# Minibinder design against a DUF2867 domain-containing protein

Our target was a DUF2867 domain-containing protein from Mycobacteriales.

Target sequence: MERLSYIDEHARSIAANRDRVWQALLNVVCKDPADPATVPAGFVLDAAEAPSRLALSGQHWFSRYALIFELDEQDANRTRVRARSLANFPGLHGKIYRALVIGSGGHRLVVRRLLRRIEAAA

Starting minibinder: SRRITRELMEAFEDGPEAFEAFLKRRGGEDISDDEAEELYFLMRAVLTSPDGPFSRESFVRNLTALLQ

Predicted starting complex, target first:
């Protein structure tokens, strides 16, 4: 199976400790925040390494993709959240899809909104 | 290439049946009718949205670069 290609990374510095930001991440991403395996439709949980890393992946007919959140303590009350996106877009149809979703800026807006929601929940 | 992207846009403008035929002809892949239709309607939704951030010209430029 082909390795996933890097797409982008977005980050946000949040004025809360890493444990609080981890809980906020689960509150935003998981259907049941107490169970990290309850990820949104289209994703499966690859790893949940509390309080530092949440890795999700998925597949559709035009793409295999991953979304990886990493939380780094900047100091006792400030945490940096990095959201890294990787994906392959095979064939003509995959490249059409990539242009429509990545090239349009839509993916960037969605990821940036997720980061704002995490900040609001922390 | 630019030629493939121009042909794609012509097929798109001609409707879902022409678009689907183009994908099957040029893609060289086993794409189902349902998958091709899904892609057509996604492309229509993204490129014809009046408030959308993505023009047909930007799409053509982006796709051409990806195909090189």
């Amino acid at each position: 199976m082909e390795r996933l290609s890097y797409i982008d990374e977005h980050a946000r510095s949040i004025a809360a400790n890493r444990d609080r930001v981890w809980q906020a991440l689960l509150n935003v991403v998981c259907k049941d925040p107490a169970d990290p395996a309850t990820v949104p439709a289209g994703f499966v949980l690859d790893a949940a390494e509390a309080p530092s890393r949440l890795a999700l992946s998925g597949q559709h007919w035009f793409s295999r993709y991953a979304l990886i959140f990493e939380l780094d303590e900047q100091d006792a009350n400030r945490t940096r959240v990095r959201a890294r996106s990787l994906a392959n877009f095979p064939g003509l149809h995959g490249k059409i899809y990539r242009a429509l979703v990545i090239g349009s800026g839509g993916h960037r807006l969605v990821v940036r909104r997720l980061l704002r929601r995490i900040e609001a929940a922390a | 290439s630019r030629r493939i992207t121009r042909e794609l846009m012509e097929a798109f403008e001609d409707g879902p049946e022409a678009f689907e035929a183009f994908l099957k002809r040029r893609g060289g892949e086993d794409i189902s009718d349902d998958e091709a239709e899904e892609l057509y309607f996604l492309m229509r939704a993204v490129l014809t949205s009046p408030d959308g951030p993505f023009s047909r010209e930007s799409f053509v430029r982006n796709l051409t670069a990806l195909l090189q």

All the structures and binding effects here were computed rather than measured, so they may be mistaken.

## Trial 1: F54R

We began with F54R, in a loop of the binder, and predicted binding was much weaker. The phenylalanine had rested against the target's A99, G103 and S104, whereas arginine found no lasting partner. Those small residues probably offer a shallow surface that suits a flat ring better than a flexible, charged chain. The starting design remained the template, meaning the best design so far, on which each trial was built.

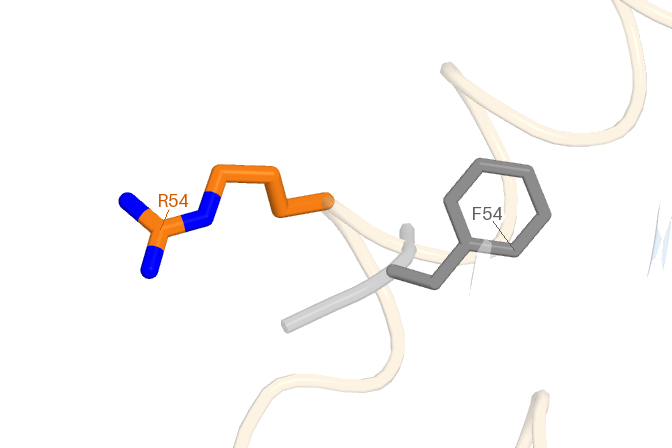
F54R, with the old binder laid onto the new pose and no target residue near enough to draw; close-ups show old side chains in gray, new ones in orange and target residues in blue. Here and below, any dashes link polar atoms that lie close in one sampled model; only those that persist from model to model count as bonds in the text.

## Trial 2: M43W

M43W, in the binder's third helix, was predicted to be highly deleterious. Methionine had lain against the target's L100, and with tryptophan the binder could no longer be placed reliably. A bulky, rigid ring may not fit where a pliable chain did. We kept methionine.

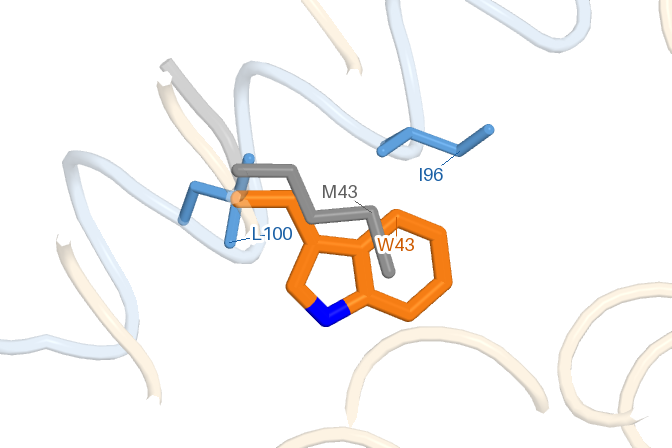
M43W with target residues I96 and L100.

## Trial 3: L8K and F22W

With L8K in the first helix and F22W in the second, the modelled interface deteriorated sharply. L8 had met the target's I96, while F22 only grazed its L92. The variant's pose was too uncertain to read. A charge beside a hydrophobic residue could be responsible, as could the larger ring, and both mutations were dropped.

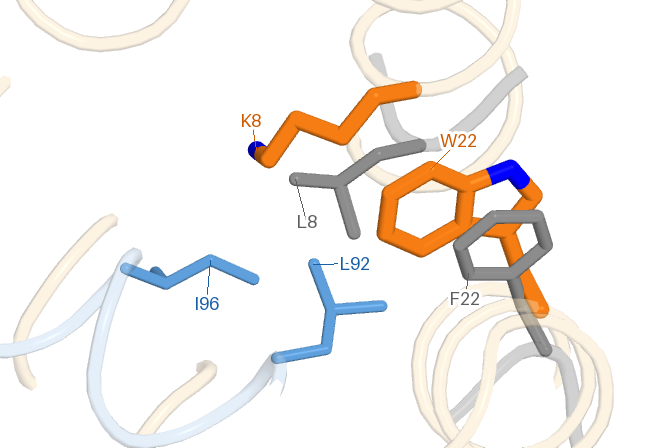
F22W and L8K with target residues L92 and I96.

## Trial 4: G28A and F54Y

Next came two loop mutations, G28A and F54Y, and predicted binding was stronger. Alanine reached the target's H93, which glycine had not engaged. Tyrosine preserved the ring's contacts with target A99, G103 and S104 and added a hydrogen bond to the A99 backbone. The binder's R26 also settled against target L92. Either mutation could have helped, and both entered the template.

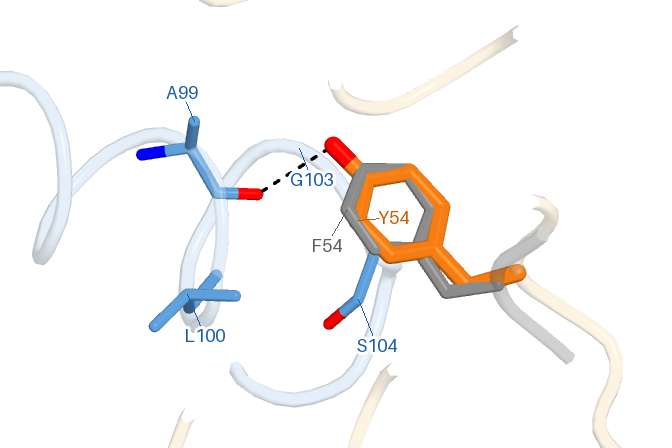
F54Y with target residues A99, L100, G103 and S104.

## Trial 5: R26V and Y54R

The loop mutations R26V and Y54R were predicted to impair binding severely. The shorter valine scarcely reached the target's L92. Arginine at 54 gave up both the hydrogen bond and the ring's contacts with target A99, G103 and S104. Since arginine there had been damaging alone, it was the likelier culprit. The template stayed as it was.

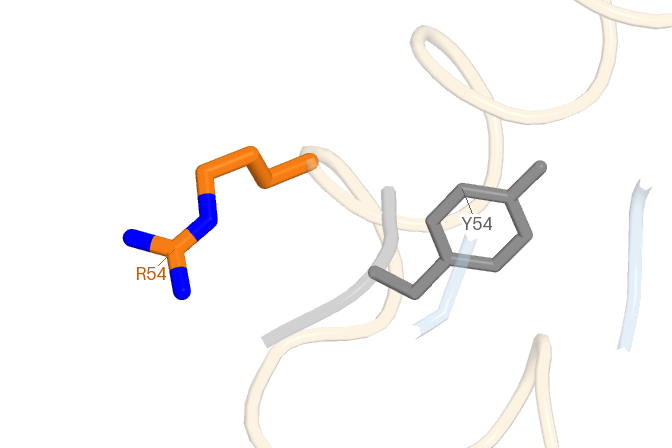
Y54R, with the old binder laid onto the new pose and no target residue within drawing range.

## Trial 6: I31R and E38R

When I31R, in a loop, was paired with E38R, in the third helix, predicted binding became far weaker. I31 had nestled against the target's F62 and H93, and E38 had hydrogen-bonded to its W61. No trustworthy pose emerged for the variant. Losing a hydrophobic side chain beside these rings may have mattered, but so may the charge reversal. We retained neither mutation.

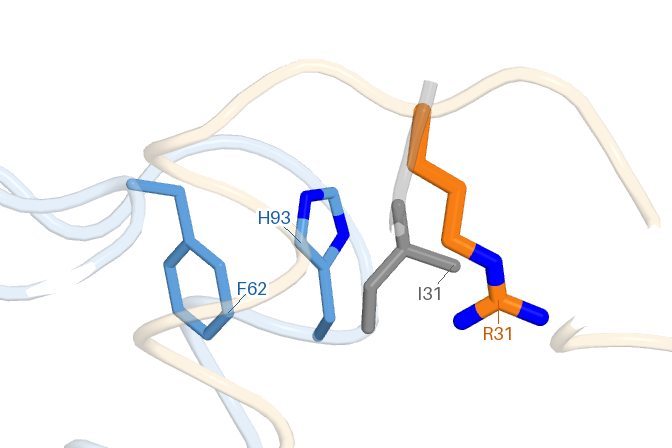
I31R with target residues F62 and H93, the variant laid onto the earlier design's pose.

## Trial 7: S58R

S58R, in the fourth helix, was predicted to be neutral. Neither serine nor arginine engaged the target consistently, which presumably explains why a large, charged residue was tolerated. The template kept its serine.

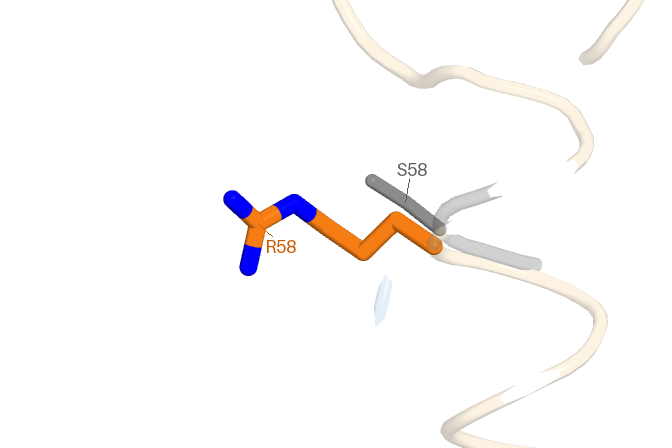
S58R, with no target residue close enough to show.

## Trial 8: L39A

After L39A, in the third helix, the modelled interface deteriorated badly. Leucine had bridged the target's H93, I96 and Y97, and alanine held none of them. The damage spread, as the binder's R26 and A28 lost their contacts and E38 its hydrogen bond. Leucine therefore seemed to be a hydrophobic anchor that also positioned other residues, and it stayed.

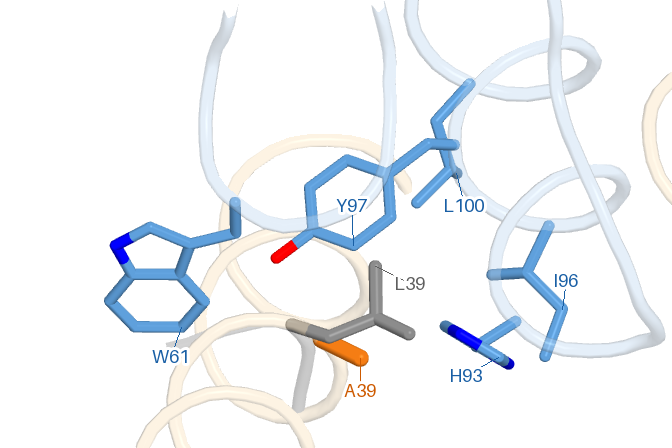
L39A with target residues W61, H93, I96, Y97 and L100.

## Trial 9: S32P

The loop mutation S32P was predicted to improve binding. Serine had lacked a regular partner, but proline sat against the target's W61, and the binder's L39 gained contact with target F62. Proline pairs well with aromatic rings and may also have stiffened the loop. Notice that the binder's E38 let go of W61, so its hydrogen bond appeared dispensable. This variant became the template.

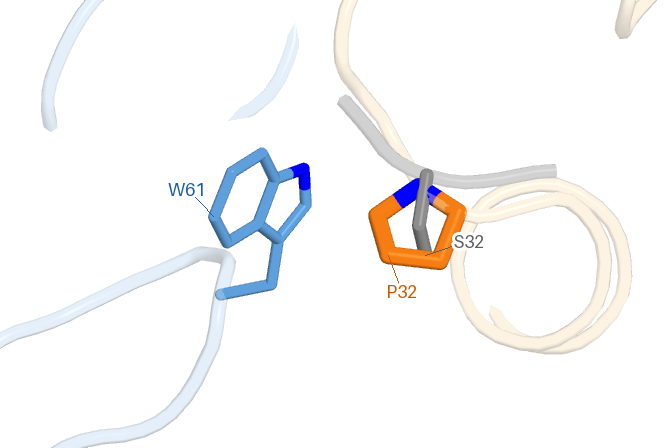
S32P with target residue W61.

## Trial 10: V46I

Predicted binding was essentially unchanged by V46I, in the third helix. Both side chains leaned on the target's L100, and the extra carbon found no new partner. Either branched hydrophobic residue seemed adequate, so valine remained.

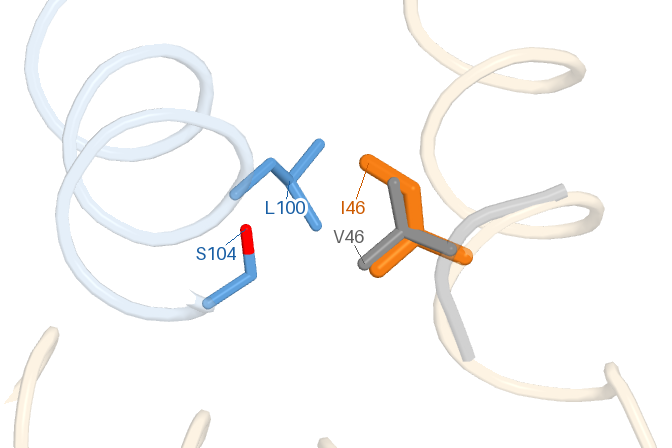
V46I with target residues L100 and S104.

## Trial 11: I31V and L39M

Together, I31V and L39M were predicted to be strongly deleterious. Valine kept the target's W61 but lost its F62, and the neighboring P32 on the binder slipped off W61. Methionine retained leucine's partners and even added W61. Reaching more residues need not mean fitting better, although we could not separate the shorter valine from the more flexible methionine. Both were discarded.

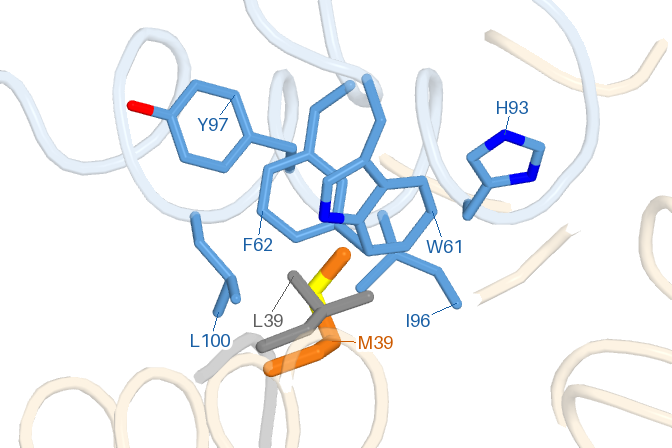
L39M with target residues W61, F62, H93, I96, Y97 and L100.

## Trial 12: I31V and Y54F

Combining I31V with Y54F gave weaker predicted binding. Valine again lost the target's F62, while phenylalanine kept the ring contacts but could not hydrogen-bond to the target's A99 backbone. The binder's A28 and L39 lost contact with target H93 and F62, respectively. New contacts from its E35 and A36 to target W61 apparently did not compensate. Either mutation might have been costly, and the template held.

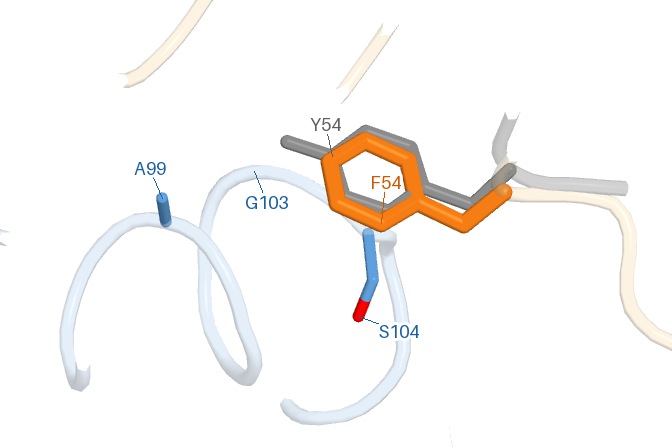
Y54F with target residues A99, G103 and S104.

## Trial 13: A36L

A36L, in the third helix, was predicted to be beneficial. Alanine had made no persistent contact, and leucine merely brushed the target's F62. Elsewhere, the binder's L23 gained contact with target I96. So light a touch hardly explains the result, and a subtle shift in the binder's packing is only a possibility. We carried L36 forward.

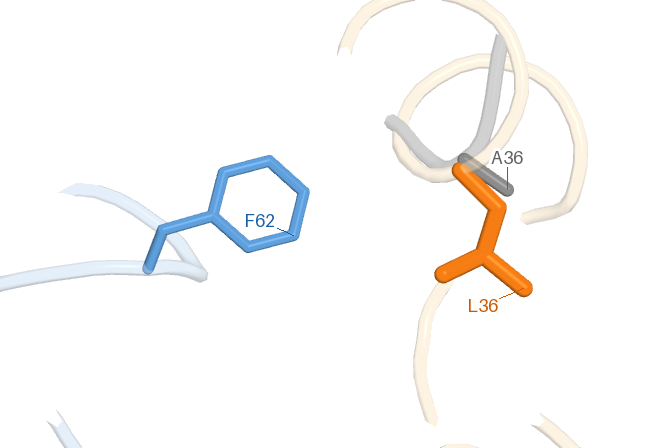
A36L with target residue F62.

## Trial 14: R25A and N62D

With R25A in the second helix and N62D in the fourth, the modelled interface improved. Position 25 had no stable partner in either form. Asparagine had skimmed the target's G103, and aspartate skimmed both G103 and A99. The binder's L63 gained target L92, while its L66 lost A99. These contacts gave no clear explanation, though the more negative charge might suit this arginine-rich target. Both mutations joined the template.

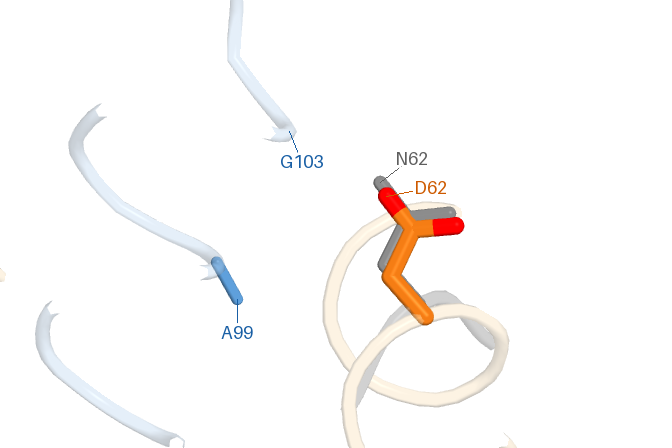
N62D with target residues A99 and G103.

## Trial 15: A28Y and Y54N

For the loop mutations A28Y and Y54N, predicted binding was much weaker. Tyrosine at 28 extended alanine's contact with target H93 to G91 and L92, and hydrogen-bonded to the L92 backbone. Asparagine at 54, however, lost hold of target A99, G103 and S104. As with arginine there, the missing ring was the likely cause, leaving the value of Y28 unresolved. We adopted neither.

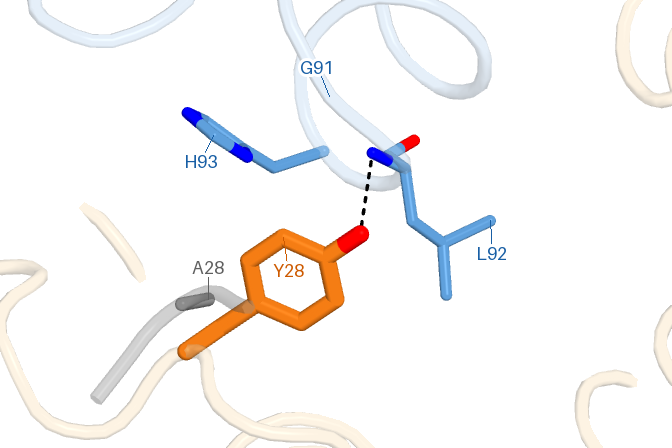
A28Y with target residues G91, L92 and H93.

## Trial 16: P32S and L66Q

P32S in the loop and L66Q in the fourth helix were predicted to impair binding greatly. Serine abandoned the target's W61, and although the binder's E38 regained its hydrogen bond there, its E35 and L39 lost target F62. Leucine had lain along the target's K95 and R98, probably against their nonpolar stems, whereas glutamine kept only R98. Undoing the beneficial proline likely contributed, but glutamine's share was unknown. The template was unchanged.

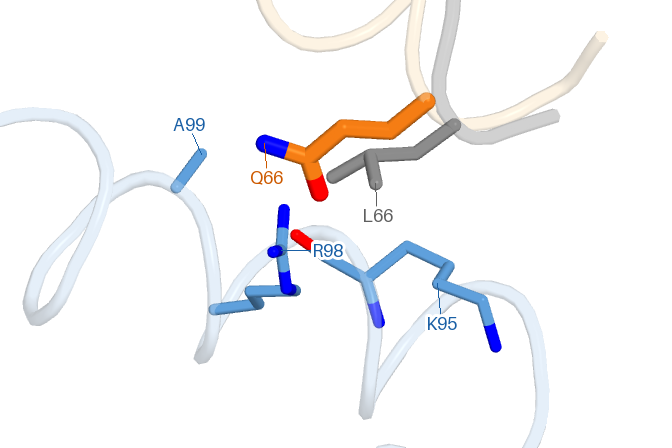
L66Q with target residues K95, R98 and A99.

## What the predictions favor

The best design came from trial 14 and carried R25A, G28A, S32P, A36L, F54Y and N62D. Its predicted binding was far stronger than the starting design's, and its interface was modelled with confidence.

Final minibinder: SRRITRELMEAFEDGPEAFEAFLKARGAEDIPDDELEELYFLMRAVLTSPDGPYSRESFVRDLTALLQ

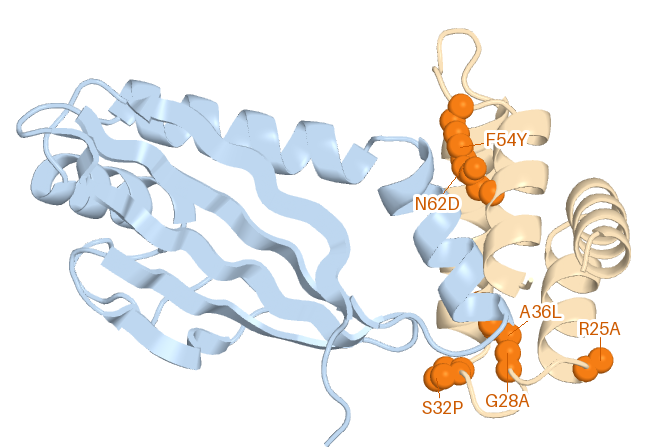
The final complex, with the target in pale blue, the binder in pale orange and side chains that differ from the start as orange spheres.

So what did this target want? The predictions favored a largely hydrophobic face over its helical stretch from L92 to S104. On the binder, L39 anchored the interface at target H93, I96 and Y97, while L42, M43, V46, L47 and F59 surrounded target L100. The binder's L8, L23, L63, L66 and L67 covered the region from target L92 to R98, although none was tested alone.

At one end, the models preferred an aromatic ring at binder position 54, with tyrosine also bonding to the target's A99 backbone. At the other, they favored proline at 32 against target W61, supported by I31 and A28. Leucine at 36 helped for less obvious reasons, as did the pair A25 and D62.

The predictions argued against replacing the ring at 54 with a polar or charged chain, shrinking L39 to alanine, or enlarging M43 to tryptophan. Charges at 8 and 31, valine at 31 and glutamine at 66 also warranted caution, though they were tried only in combinations. Overall, the models favored snug nonpolar side chains at the interface, with a new charge tolerated at position 58, outside it.